# Reading a nanobody's interface with a DUF503 protein

The starting design is a nanobody that sits across a helix and a neighboring strand of its target, a bacterial DUF503 domain-containing protein. Every structure and outcome described here is computed, and none is measured.

Target sequence: MQVVACRITLHLADNHTLKGKRQVVQALTARLRNRFNVSVAEVDSHDLWQTATLGLAVVAPDGAQAQRTIEQVVHFIEDSVRGEGEVVDFQTEYMPGVL

Starting nanobody: EVQLVESGGGLVQPGGSLRLSCAASGRTFGLYSMAWFRQAPGQEREFVAGISFTGRTTLYADSVRGRFTNSRDNSKNTLYLQMNSLRAEDTAVYYCAASNYFNKRGFRSVEEYDYWGQGTLVTVSS

Computed backbone of the complex, before any changes:
């Protein structure tokens, strides 16, 4: 069993309100949950209207499947925000010591 | 733990081309963002090219933009650097590096990379 965490920062260049950011984030997280077996939340930057910071976690039988899932999730995020924003950074971590 | 091994270095004439490879072993390569650095004698390691773990975002030092292409094949756990239009100032030991972090506005500092290869020598001489 492998657990992988990912922290992703989005820049939403066309967004000018906290309400607008919240709508983008809520739509994106709902789509992620519908398409992938993933835990996702906004985990930082809550008061910034052009920055959204998402945390994700994936459980998979092994590292290769975890890698494929995270790659597909990040591709989906990149594609979903195209035209409204962009992924500016991310950090991944294999979670050690999990059974 | 990931181990990185560079290959493809050698002697080439100015204007020539080389393709460097970085093979990863150990832990799965595909969650690491990767970079190429180089070090000429008597100088510090300098950033050459970076690529996100998905392969969709690439960064280049200004000195190599348009001449070098960084790519990856996650199915083969391999990072590539295609170097075209080589110049004498490209002569250096080239290092492959890996990180679990990526930032498209930064990601150029040696301190951001946890894993390093031993390097492959590229010599460009007339």
């Amino acid at each position: 069993m492998q657990v992988v965490a990912c922290r992703i920062t989005l820049h939403l260049a066309d967004n000018h309100t906290l309400k607008g950011k919240r709508q983008v984030v809520q739509a994106l997280t709902a789509r992620l949950r519908n398409r992938f077996n993933v835990s996702v939340a906004e985990v930082d930057s809550h008061d910034l209207w052009q920055t959204a910071t998402l945390g994700l976690a994936v459980v998979a039988p092994d590292g290769a499947q975890a890698q494929r899932t995270i790659e597909q999730v990040v591709h989906f995020i990149e594609d979903s925000v195209r035209g409204e924003g962009e992924v500016v950074d991310f950090q991944t971590e294999y979670m050690p010591g999990v059974l | 733990e990931v181990q990185l091994v560079e290959s493809g270095g050698g002697l080439v004439q100015p204007g020539g081309s080389l393709r460097l490879s970085c093979a990863a072993s150990g832990r799965t390569f595909g969650l690491y963002s990767m970079a190429w650095f180089r070090q000429a004698p008597g100088q510090e390691r300098e950033f050459v090219a970076g690529i996100s773990f998905t392969g969709r975002t690439t960064l280049y030092a200004d000195s190599v933009r348009g001449r070098f292409t960084n790519s990856r094949d996650n199915s083969k756990n391999t990072l590539y650097l295609q170097m075209n239009s080589l110049r004498a100032e490209d002569t250096a030991v080239y290092y492959c590096a890996a990180s679990n972090y990526f930032n498209k506005r930064g990601f150029r500092s040696v301190e951001e990379y946890d894993y390093w290869g031993q390097g492959t020598l590229v010599t460009v001489s007339s």

Residues are numbered sequentially along each chain, without an antibody numbering scheme. In the binder's CDR1 loop, Arg27, Thr28 and Leu31 rest on target Tyr94. In CDR2, Phe53, Thr54 and Arg56 cover the target helix from Ile70 to Asp79. CDR3 follows the target strand, with binder Asn100, Phe102 and Lys104 pairing backbone to backbone with Thr92, Phe90 and Val88.

## 1. Positions 52 and 102

What happens when Ser52Asn in CDR2 joins Phe102Tyr in CDR3? The pair is predicted to destabilize the complex. Both original residues lie against target Phe90, and the new design has no reliable pose. Larger, polar groups may suit that aromatic surface poorly, though either swap could be responsible. The starting design remains the running best.

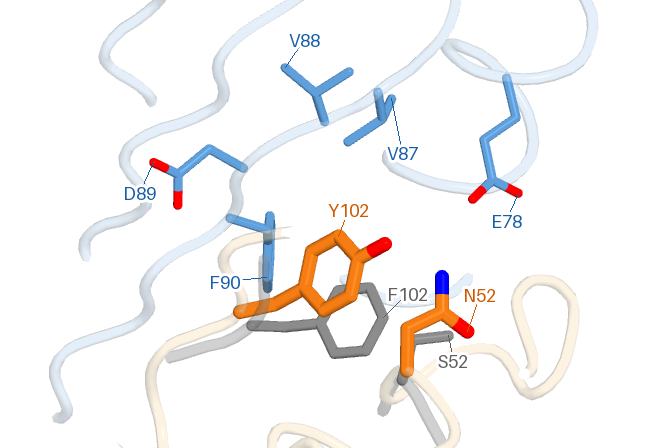
Phe102Tyr and Ser52Asn near target Val88, Asp89 and Phe90, with old side chains gray, new ones orange and target residues blue. Each close-up shows one of several predicted models, with close polar atoms joined by dashes; the text goes by what most predictions agree on, which may be fewer bonds.

## 2. Positions 31 and 52

How do Leu31Ile in CDR1 and Ser52Thr in CDR2 fare? Together they are predicted to stabilize the complex, and this design becomes the running best. Ile31 keeps leucine's contacts with target Gln67, Thr92 and Tyr94, gives up Val4 and adds Glu93. Thr52 still touches target Phe90. Both new side chains branch close to the backbone, which may steady the loops.

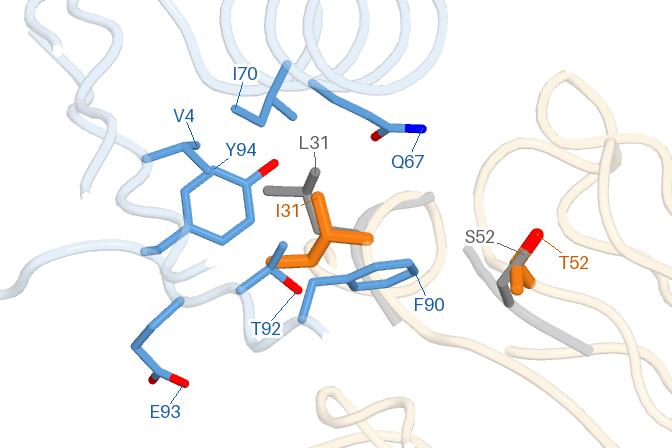
Leu31Ile and Ser52Thr with target Gln67, Phe90, Thr92 and Tyr94.

## 3. Positions 57, 107, 110 and 114

What follows from Thr57Trp in CDR2 with Phe107Tyr, Val110Thr and Asp114Asn in CDR3? A more stable complex is predicted, so all four carry forward. Trp57 only grazes target Glu78, as threonine does, and the other positions make no lasting contact. Binder Arg56 regains a salt bridge to Glu78 lost in design 2, but the swapped residues' own contacts do not explain the gain.

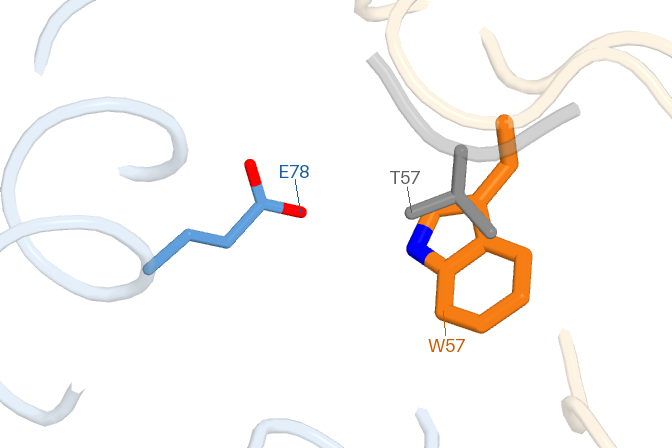
Thr57Trp beside target Glu78.

## 4. Positions 101 and 103

What do Tyr101Phe and Asn103Ile do in CDR3? They are predicted to destabilize the complex greatly. In the running best, both positions touch target Asp89, and Tyr101 hydrogen-bonds to it. The new design cannot be placed with confidence, perhaps because both swaps remove polar groups beside an acidic residue.

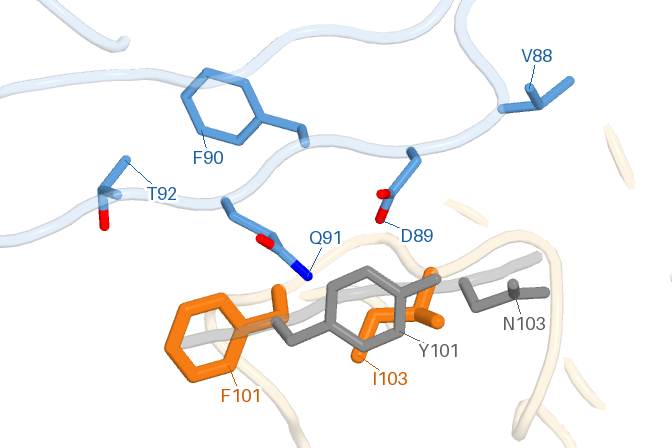
Tyr101Phe and Asn103Ile near target Asp89 and Gln91.

## 5. Positions 53, 102 and 103

Where does Phe53Leu in CDR2 lead when combined with Phe102Asp and Asn103Trp in CDR3? The prediction is a far less stable complex, with no dependable pose. Both original phenylalanines contact target Phe90. Aspartate plausibly brings an unwelcome charge to that nonpolar patch, while tryptophan adds bulk where Asn103 meets target Asp89.

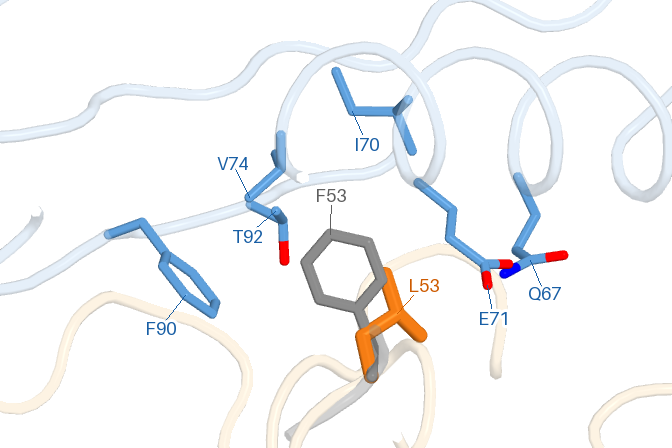
Phe53Leu, laid onto the earlier design's pose, with target Ile70, Glu71, Phe90 and Thr92.

## 6. Positions 53 and 54

And if Phe53Leu comes with its CDR2 neighbor Thr54Asp? Strong destabilization is again predicted, and the pose is uncertain. Phe53 bridges target Ile70 and Phe90, while Thr54 lies on Glu71, Val74 and His75. Aspartate could repel Glu71, but leucine has not been tried alone and may share the blame.

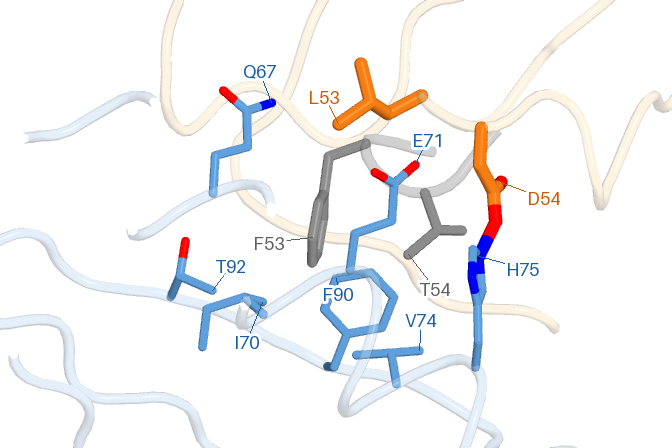
Phe53Leu and Thr54Asp near target Glu71, Val74, His75 and Phe90.

## 7. Positions 53, 58 and 113

What comes of Phe53Met and Thr58Ile in CDR2, plus Tyr113Leu in CDR3? These swaps are predicted to stabilize the complex and make the new running best. The pose shifts: Met53 leaves target Phe90, reaches Gln67 and forms a backbone hydrogen bond to Glu71. Binder Thr52 also bonds to Glu71, and Thr54 reaches target Gln67 and Arg68.

Positions 58 and 113 make no steady contact. Methionine's flexibility may allow the new seating, although this design does not isolate it.

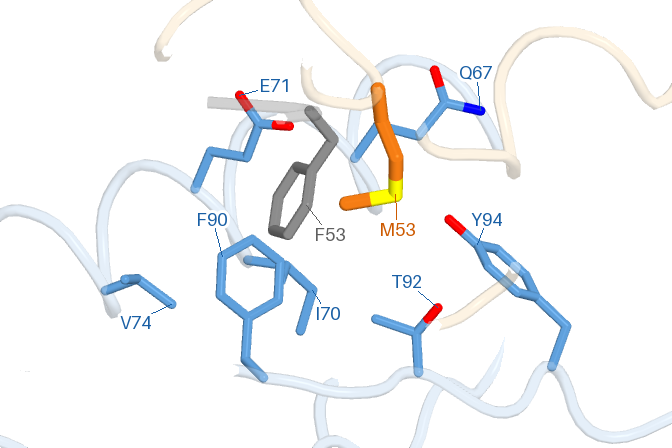
Phe53Met among target Gln67, Ile70, Glu71, Phe90 and Thr92.

## 8. Positions 56 and 102

What is the effect of Arg56Leu in CDR2 with Phe102Leu in CDR3? A large loss of stability is predicted, and no convincing pose emerges. In the running best, Arg56 lies along target Glu71 and His75, and Phe102 against Phe90. The leucines remove a positive charge near the acidic helix and an aromatic ring at the strand, and either could matter.

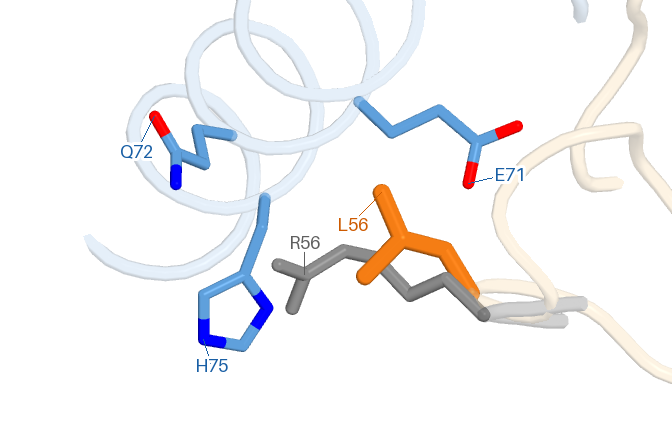
Arg56Leu, laid onto the earlier design's pose, with target Glu71, Gln72 and His75.

## 9. Positions 31, 53, 57 and 110

What if Ile31Leu, Met53Phe, Trp57Thr and Thr110Val restore starting residues across the three loops? The complex is predicted to be much less stable. In the shifted pose, Trp57 covers target Glu71, Val74, His75 and Phe90, and threonine keeps none of these contacts. Phe53 regains Phe90 but loses Ile70, Thr92 and the Glu71 hydrogen bond. Those losses probably outweigh Leu31's added contacts with target Gly63 and Gln67.

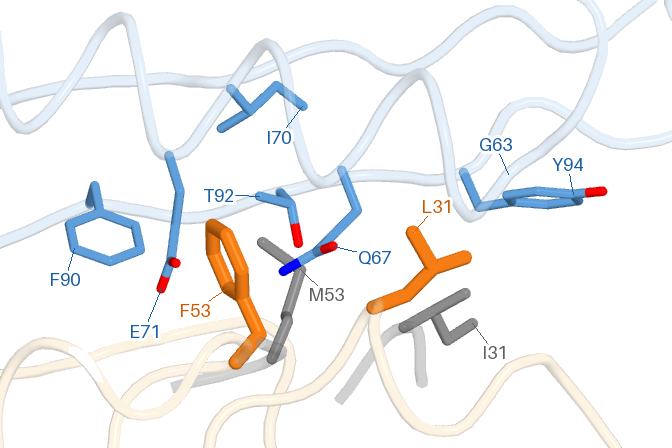
Met53Phe and Ile31Leu with target Gly63, Gln67, Glu71, Phe90 and Tyr94.

## 10. Positions 54 and 103

How does the complex respond to Thr54Ala in CDR2 and Asn103Arg in CDR3? The swaps are predicted to stabilize it, and both enter the running best. Ala54 loses threonine's side-chain bond to target Glu71 but keeps the backbone one, while binder Arg56 gains a backbone bond there. A smaller residue may let the loop settle. Arg103, like asparagine, only brushes target Val88 and Asp89, so its share is unclear.

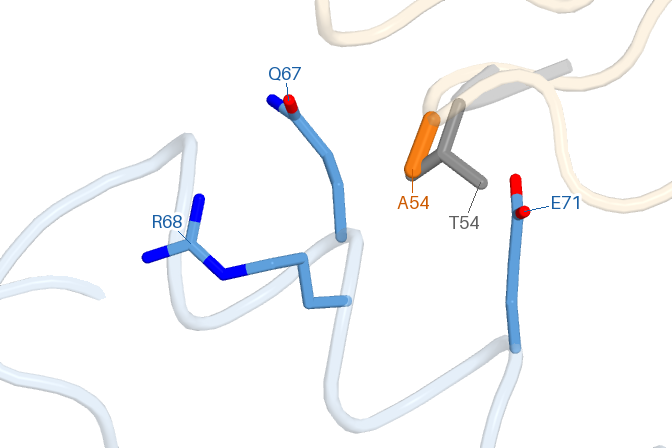
Thr54Ala beside target Gln67, Arg68 and Glu71.

## 11. Positions 53, 54, 56 and 57

What happens when CDR2 takes Met53Phe, Ala54Thr, Arg56Ile and Trp57Lys at once? The set is predicted to destabilize the complex severely. All four replaced residues contact target Glu71, and Trp57 also spans Val74, His75 and Phe90. No trustworthy pose remains, plausibly because so much of the helix-facing surface changes together.

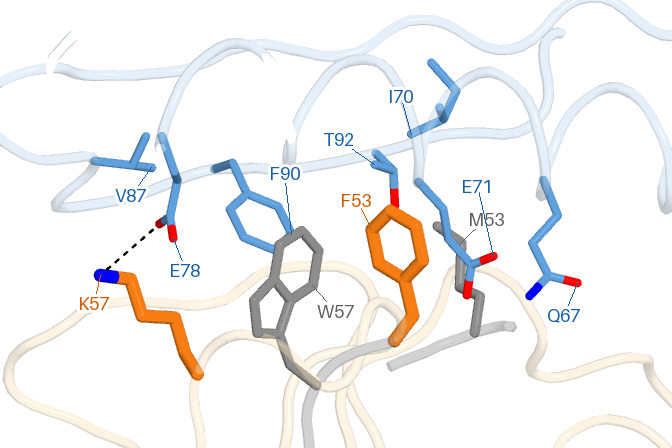
Met53Phe and Trp57Lys near target Ile70, Glu71, Glu78 and Phe90.

## 12. Positions 27, 31 and 103

How do Arg27Lys and Ile31Val in CDR1 fare alongside Arg103Phe in CDR3? Predicted stability falls sharply. Lys27 loses a marginal touch on target Tyr94, Val31 keeps its contact there, and Phe103 settles against Asp89. Nearby, binder Asn100 loses a hydrogen bond to the Thr92 backbone and Tyr101 trades its bond to Asp89 for one to Gln91, suggesting a disturbed fit along the strand.

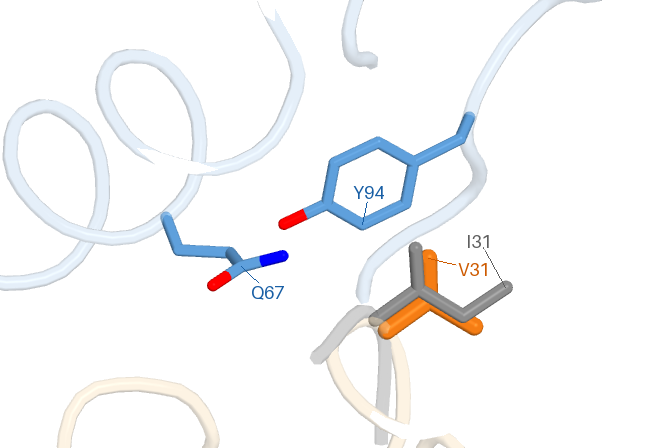
Ile31Val with target Gln67 and Tyr94.

## 13. Positions 56 and 103

What results from Arg56Ile in CDR2 and Arg103Asn in CDR3? This design is predicted to destabilize the complex markedly. Ile56 touches target Glu71, Gln72 and His75 but lacks arginine's hydrogen bonds to Glu71, while position 103 stays peripheral. Losing those bonds, and two positive charges near acidic residues, may explain the drop.

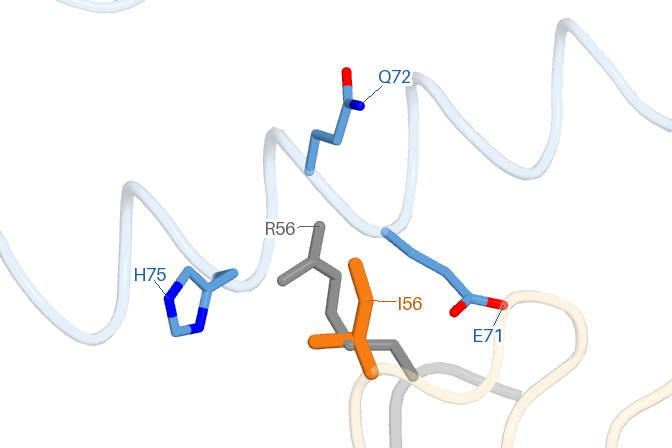
Arg56Ile against target Glu71, Gln72 and His75.

## 14. Positions 30, 55, 101 and 105

What about Gly30Arg in CDR1, Gly55Asn in CDR2, and Tyr101Phe and Arg105Lys in CDR3? The combination is predicted to destabilize the complex. Arg30 touches target Ala64 but loses glycine's backbone bond to Gln67, and Asn55 makes no steady contact. Phe101, lacking a hydroxyl, cannot hydrogen-bond to target Asp89, though Lys105 preserves the Glu86 salt bridge. Binder positions 52 and 54 also lose their bonds to Glu71, so the cost is probably spread out.

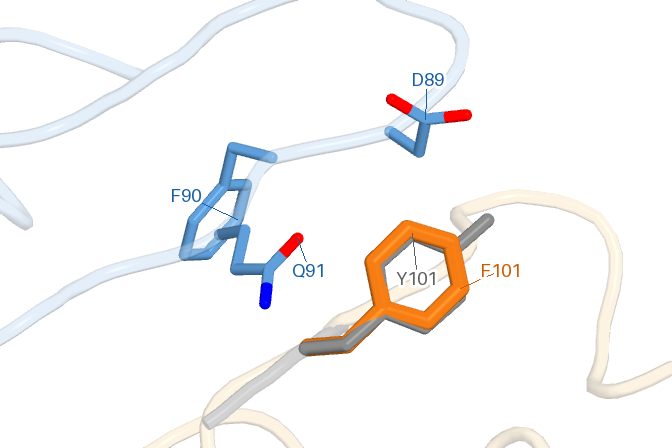
Tyr101Phe beside target Asp89, Phe90 and Gln91.

## 15. Positions 53 and 54

What do Met53Phe and Ala54Val do to CDR2's fit? Heavy destabilization is predicted. Phe53 trades target Thr92 for Phe90, and Val54 moves from Gln67 and Arg68 to Glu71. Backbone bonds to Glu71 disappear at binder positions 53, 54 and 56, along with Thr52's bond. The added bulk seems to unseat the loop.

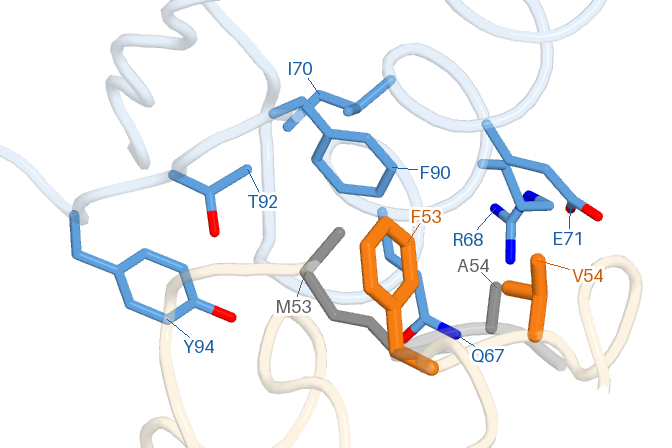
Met53Phe and Ala54Val with target Gln67, Arg68, Glu71 and Phe90.

## 16. Positions 30, 56 and 103

Where do Gly30Tyr, Arg56Ser and Arg103Phe, one in each loop, leave the complex? It is predicted to be far less stable. Tyr30 keeps the backbone bond to target Gln67, and Ser56 hydrogen-bonds to Glu71 and His75, so polar contacts alone do not suffice. As in design 12, Phe103 meets target Asp89 while binder Asn100 loses a bond to Thr92. That disturbance or the lost charges could be responsible.

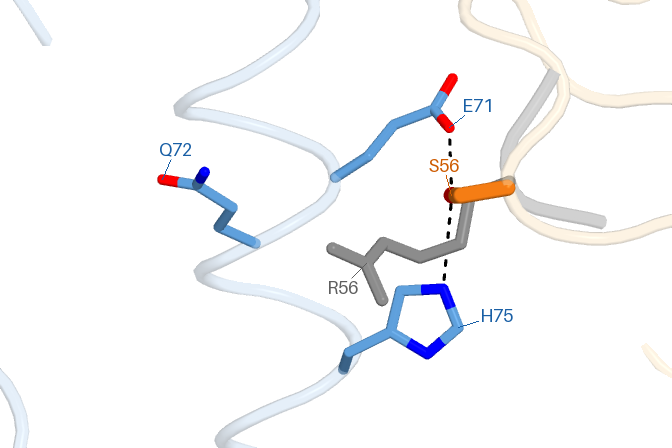
Arg56Ser near target Glu71, Gln72 and His75.

## 17. Positions 56, 100 and 102

What follows from Arg56Thr in CDR2 with Asn100Ser and Phe102Leu in CDR3? The swaps are predicted to destabilize the complex greatly, leaving its pose unresolved. The original residues engage target Glu71, Thr92 and Phe90, respectively. Each replacement is smaller, which may loosen the hold on helix and strand together.

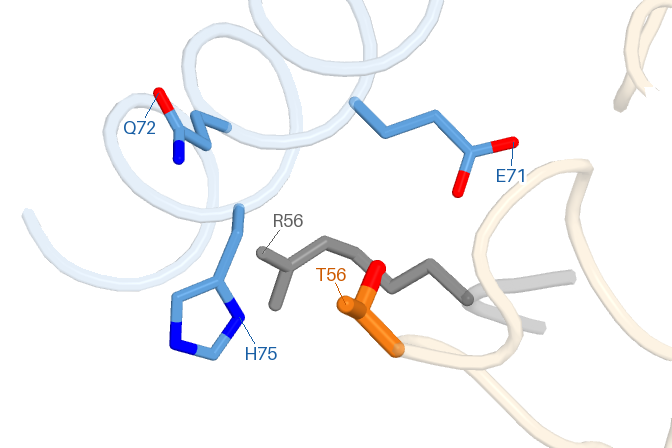
Arg56Thr with target Glu71, Gln72 and His75.

## What this target asks of a binder

The best overall is design 10, which accumulates the swaps from designs 2, 3, 7 and 10. Its modelled interface is confident, and its complex is predicted to be far more stable than the starting one.

Final nanobody: EVQLVESGGGLVQPGGSLRLSCAASGRTFGIYSMAWFRQAPGQEREFVAGITMAGRWILYADSVRGRFTNSRDNSKNTLYLQMNSLRAEDTAVYYCAASNYFRKRGYRSTEELNYWGQGTLVTVSS

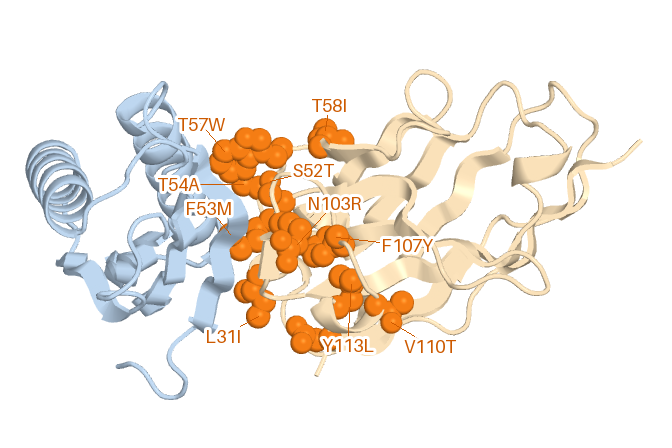
The final complex, with the target pale blue, the binder pale orange and side chains that differ from the start as orange spheres.

On the helix, the predictions favor a CDR2 gathered around target Glu71: a small hydroxyl-bearing threonine at 52, flexible methionine at 53, compact alanine at 54, long, positive arginine at 56 and broad tryptophan at 57. In CDR1, Gly30 bonds to target Gln67 and nonpolar Ile31 meets Tyr94.

On the strand, they favor backbone pairing through binder Asn100, Phe102 and Lys104, with Tyr101's hydroxyl at target Asp89 and Phe102's ring at Phe90. Positive Lys104 and Arg105 complement target Glu78 and Glu86.

The predictions disfavor replacing Arg56 or Phe102, removing Tyr101's hydroxyl, putting a hydrophobic residue at 103, or adding bulk at 53 and 54 once the loop has shifted. Every design combines swaps, so these preferences are inferences from groups of changes.